# Side-chain requirements for a minibinder against a DUF2007 domain-containing protein

An exposed β-sheet poses a mixed chemical problem, since a binder must cover its nonpolar side chains while accommodating the polar and charged groups beside them. The site on this DUF2007 domain-containing protein was such a surface, and the starting binder was a helical protein of 63 residues. All structures and effects on binding were computed, and none was tested experimentally.

Target sequence: MDELHDDHLLELCSGKAAWQVIPTGLESCDLDEVSARIEAAGWNCTMRNRLCHTFSGEADLTLFPSGKLLVKSKDVELARWVARRHLDEWLAQAE

Starting binder: PSIADAWEIGKAADFSPSEMRELVESYARQHGKSSAFVDKFVAAYANGDEKAFERLAKEDDNQ

Each mutant was made from, and compared with, the best design so far, termed the template. All substitutions were in the binder.

1. I9R+E19T replaced I9 in helix 1, which lay against target T62 and F64, and E19 in helix 2, which touched target L51. Once both were introduced, predicted binding became far weaker. No reliable complex was obtained. Burying arginine's charge on a largely nonpolar patch was a plausible cause, although its effect was not isolated.

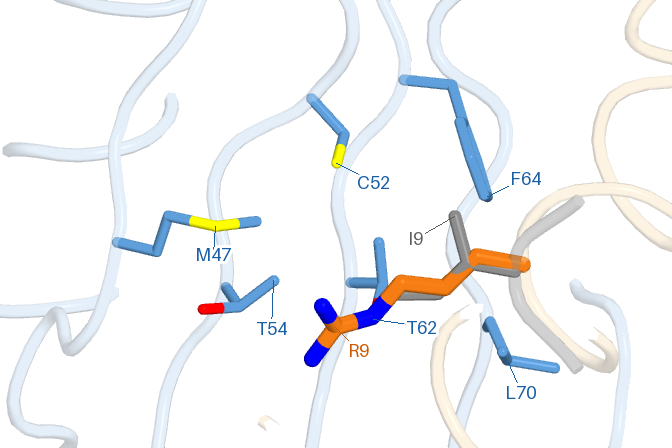
I9R is shown with target M47, T62, F64 and L70, with the old side chain gray, the new one orange and target residues blue. In every panel, a dashed line is a polar contact in that particular model; the discussion ignores those that don't recur across predictions.

2. P1L+A6I+A13P+F37Y altered the N-terminal P1, resting on target M47, and A13 in helix 1, resting on target F64; A6 and F37 had no stable target contact. This mutant behaved in the model as a severely compromised binder and could not be placed with confidence. Proline may have distorted helix 1, but the other substitutions could also have contributed.

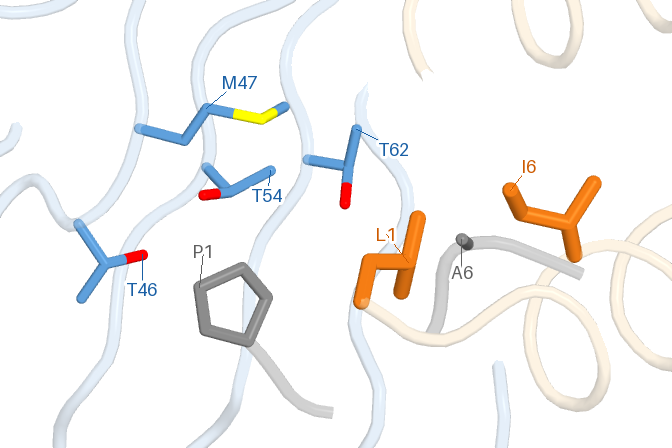
P1L and A6I are shown with target T46, M47, T54 and T62.

3. A13G removed the helix 1 methyl group that touched target F64. With it, the binder likely ranked above the template in predicted affinity, and the substitution was retained. Glycine only grazed target F64, but binder A12 and F15 now packed against the ring, suggesting that the methyl had held them away. Binder D5 drew away from target D60, while binder E22 lost its packing on target R50 and binder S26 its hydrogen bond to target N49.

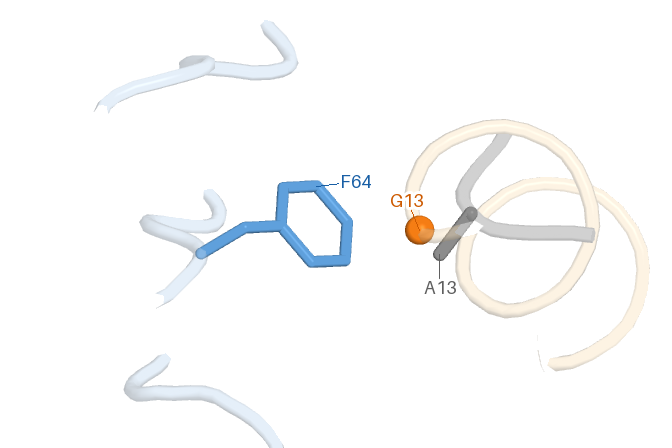
A13G is shown with target F64.

4. A6I+G32E+L56W+D60Y changed binder residues in helix 1, a loop and helix 4, none in steady contact with the target. Predicted affinity improved, and all four were carried forward. Only I6 reached the target, brushing its M47. Elsewhere, binder E50 gained a salt bridge to target K16, binder E22 packed on target R50 again, and binder Q30 hydrogen-bonded to the backbone of target T46. The benefit may have been indirect and could not be assigned to one substitution.

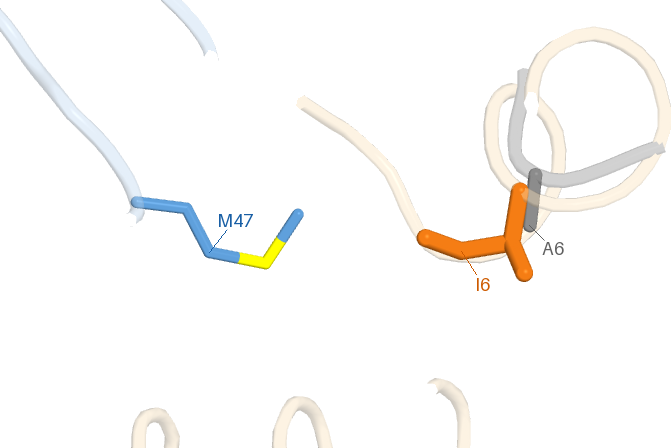
A6I is shown with target M47.

5. F15M+E59Y replaced the loop residue F15, which lay on target L51 and F64, and E59 in helix 4, which had no regular partner. For this pair, computed affinity was higher, and the mutant became the template. M15 kept both contacts and Y59 made none, while binder A12 and L23 lost their packing on target Q20 and M47, respectively. Flexible methionine may have fitted the patch better than a rigid ring, although it was not tested alone.

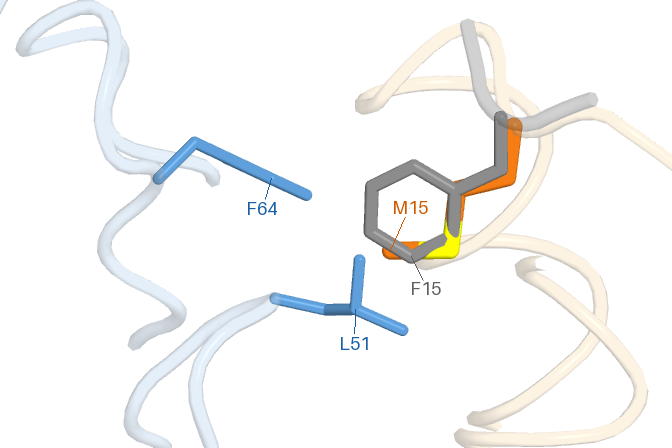
F15M is shown with target L51 and F64.

6. E8T shortened a helix 1 glutamate that only skimmed target L12, K16, A18, L70 and K72. Once it was introduced, the design became a tighter binder in the model and took over as template. T8 packed against target L70, so its methyl group probably suited this nonpolar neighbour better than a long, charged side chain had.

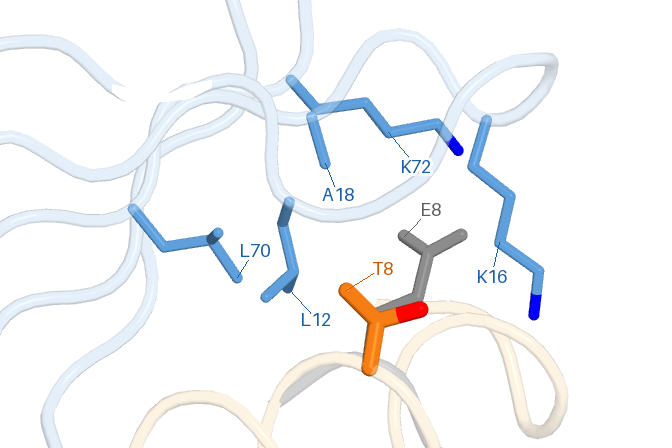
E8T is shown with target L12, K16, A18, L70 and K72.

7. A12S added a hydroxyl to a helix 1 residue that touched target F64 and L70 and hydrogen-bonded through its backbone to target K68. The mutant was predicted to behave much like the template and was not adopted. S12 preserved these contacts and added a hydrogen bond to target Q20, which perhaps only repaid the cost of stripping water from the hydroxyl.

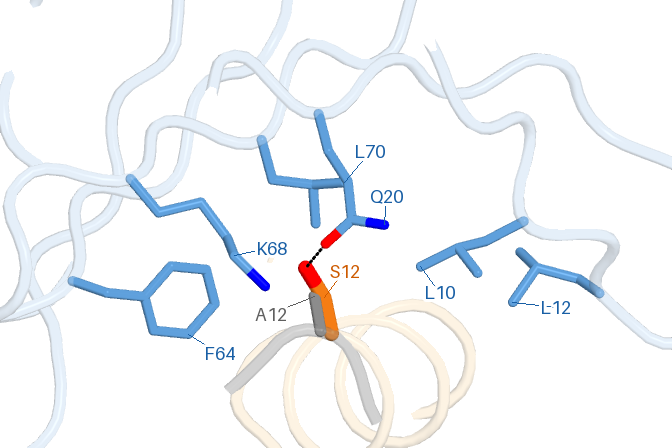
A12S is shown with target Q20, F64, K68 and L70.

8. F37Y modified a helix 3 residue with no persistent target contact. With it, the binder likely ranked below the template in computed affinity. Y37 also made no contact, but binder L23 gained packing on target M47 as binder P1 lost it. The hydroxyl may have disturbed the binder's own helical packing.

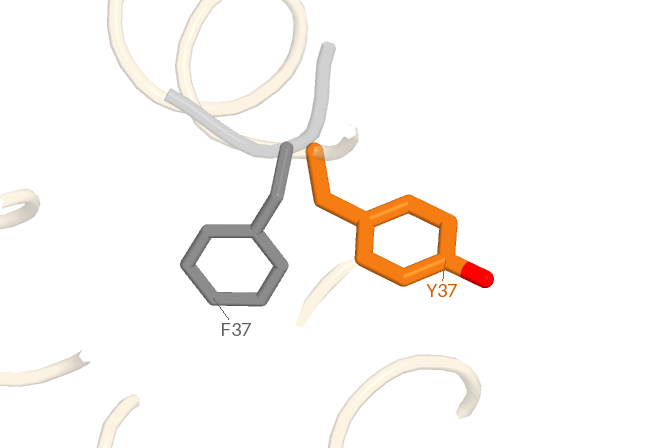
F37Y is shown, with no target residue close enough to be drawn.

9. E54K reversed a helix 4 charge at the fringe of target K16. Modelled affinity for the target worsened. The new lysine placed a positive charge near target K16, making repulsion the probable reason; binder P1 also lost contact with target M47.

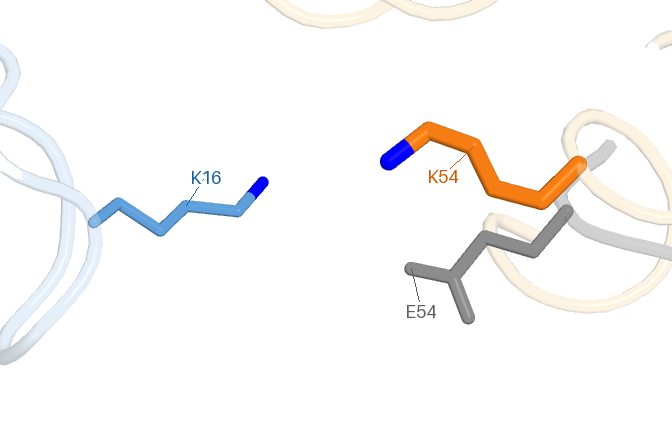
E54K is shown with target K16.

10. I6D+A12V+M15L+E54D changed I6, by then without a steady contact; A12, against target F64, L70 and K68; M15, against target L51 and F64; and E54, near target K16. For this mutant, predicted binding was far lower, and no dependable bound structure emerged. Valine may have been too bulky for the close approach at binder position 12, but the four effects could not be separated.

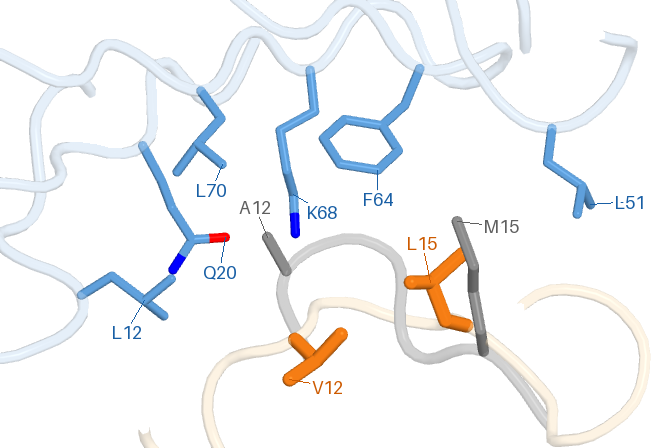
A12V and M15L are laid onto the template's pose, with target L51, F64, K68 and L70.

11. T8S+S26K replaced T8, which rested on target L70, and S26 in helix 2, which had recovered its hydrogen bond to target N49. Once these were introduced, the design became a weaker binder by prediction. S8 merely brushed target L12 and L70, while K26 lay on target M47 without the hydrogen bond. Binder Q30 also lost its bond to target T46. Either the missing methyl or the lost polar contacts could have been responsible.

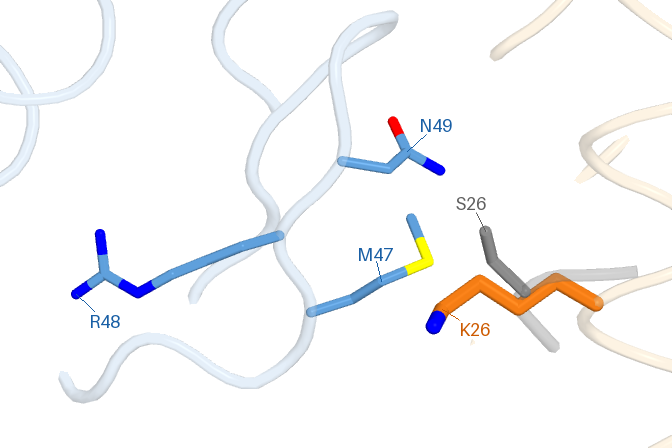
S26K is shown with target M47, R48 and N49.

12. I9W enlarged the helix 1 residue seated on target T62 and F64. The mutant behaved as a greatly compromised binder in the calculation. W9 touched target M47, T54, T62 and F64 and hydrogen-bonded to that T62, but binder P1 lost its hold on target M47 and T54. Together with the arginine-containing mutant, this suggested that position 9 had little room for a large side chain, whatever contacts it added.

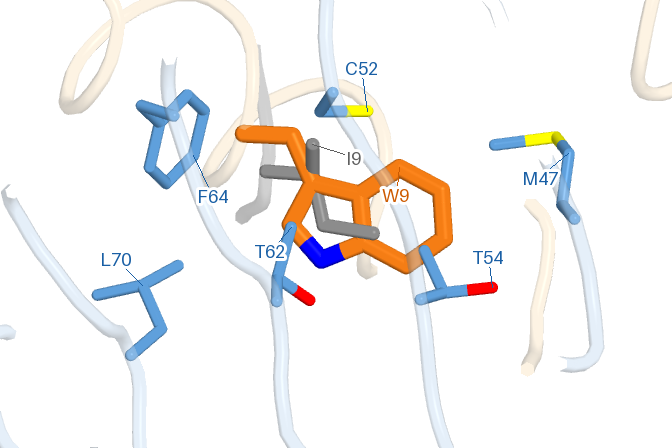
I9W is shown with target M47, T54, T62 and F64.

13. E50K reversed the helix 4 charge that formed a salt bridge with target K16. With it, the binder was expected to rank below the template. K50 found no stable partner, and binder P1 left target M47. Loss of the salt bridge was the simplest explanation, consistent with E54K.

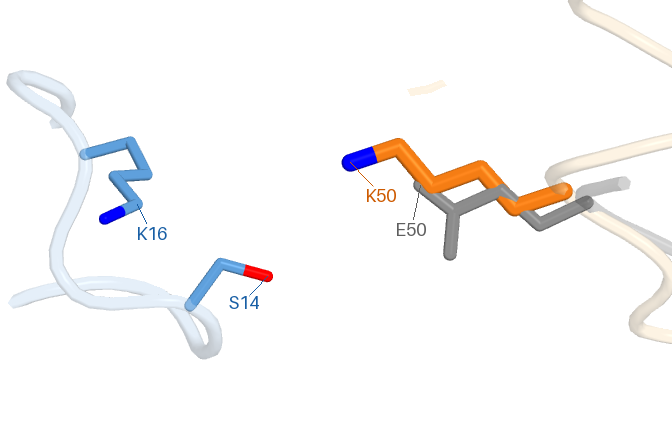
E50K is shown with target S14 and K16.

14. P1L replaced the terminal proline lying on target M47 and T54. Predicted affinity declined. Leucine touched the same residues, so the contacts did not explain the result.

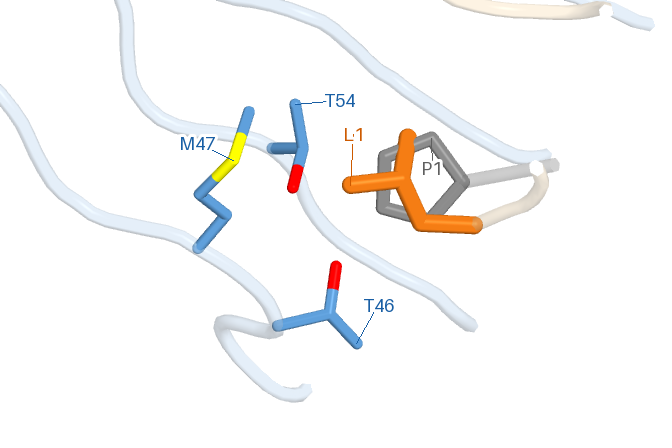
P1L is shown with target T46, M47 and T54.

15. D5K+E22V removed two acidic groups. D5 in helix 1 paired with target K72 while lying near target D60, and E22 in helix 2 paired with target R50 and packed against it and target L51. For this combination, computed binding was much lower. K5 formed a salt bridge with target D60 and lay against target K72, V22 retained only target L51, and binder S26 gained contact with target M47. The new ion pair apparently did not compensate for those lost.

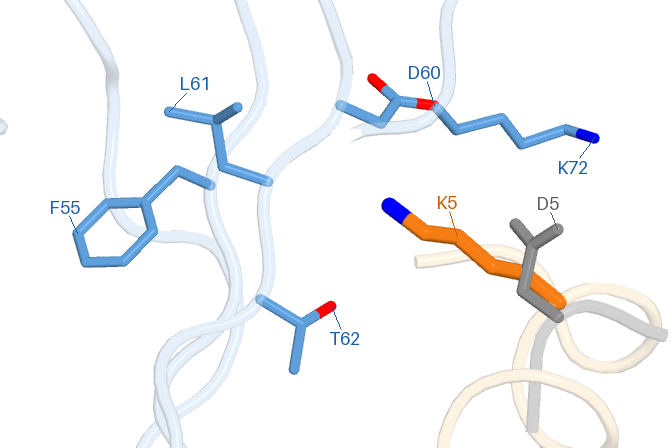
D5K is shown with target D60, T62 and K72.

16. E22Y changed only the glutamate that engaged target R50 and L51. Once it was introduced, modelled binding became far weaker. Y22 lay against target N49 and L51 without the salt bridge, binder S26 lost its hydrogen bond to target N49, and binder P1 left target T54. Both mutants at position 22 thus suggested that nonpolar packing was a poor replacement for the carboxylate.

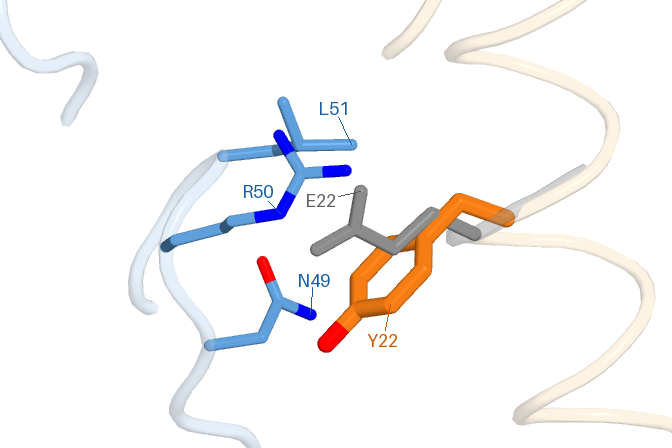
E22Y is shown with target N49, R50 and L51.

17. P1Y+S26L replaced the proline on target M47 and T54 and the serine bonded to target N49. The mutant was predicted to behave as a heavily compromised binder. Y1 kept only target M47, L26 packed on target M47 and N49, and binder L23 also reached target M47. The hydrogen bonds from binder positions 26 and 30 disappeared, as in the mutant containing S26K, hinting that bulk at position 26 disrupted this polar edge, although neither mutant isolated it.

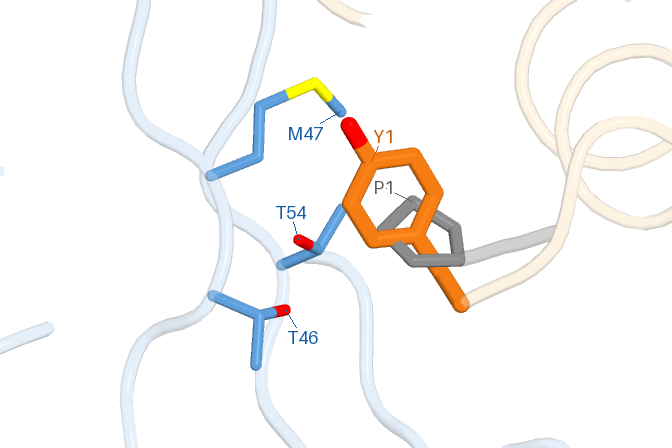
P1Y is shown with target T46, M47 and T54.

The best design was mutant 6, which carried A6I+E8T+A13G+F15M+G32E+L56W+E59Y+D60Y. It was predicted to bind far better than the starting design, with a confidently modelled interface.

Final binder: PSIADIWTIGKAGDMSPSEMRELVESYARQHEKSSAFVDKFVAAYANGDEKAFERWAKYYDNQ

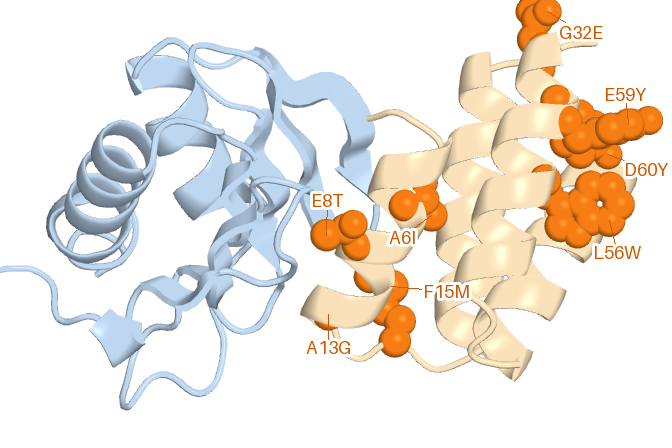
The final complex is shown with the target pale blue, the binder pale orange and side chains that differ from the start as orange spheres.

Overall, the predictions favored modestly sized side chains over the target's nonpolar centre: binder I9 on target T62 and F64, T8 on target L70, a small residue at position 12 on target F64 and L70, and glycine at position 13. Methionine at binder position 15 covered target L51 and F64, and proline was preferred at position 1, against target M47 and T54. Around this centre, they favored acidic binder residues at positions 5, 22 and 50, facing target K72, R50 and K16, respectively, with hydrogen bonds from binder S26 and Q30 to target N49 and the target T46 backbone. They disfavored bulk at binder position 9, lysine near target K16, loss of the carboxylate at binder position 22 and tyrosine at position 37. On the weaker evidence of combined substitutions, they also disfavored large residues at binder position 26, valine at 12 and proline at 13.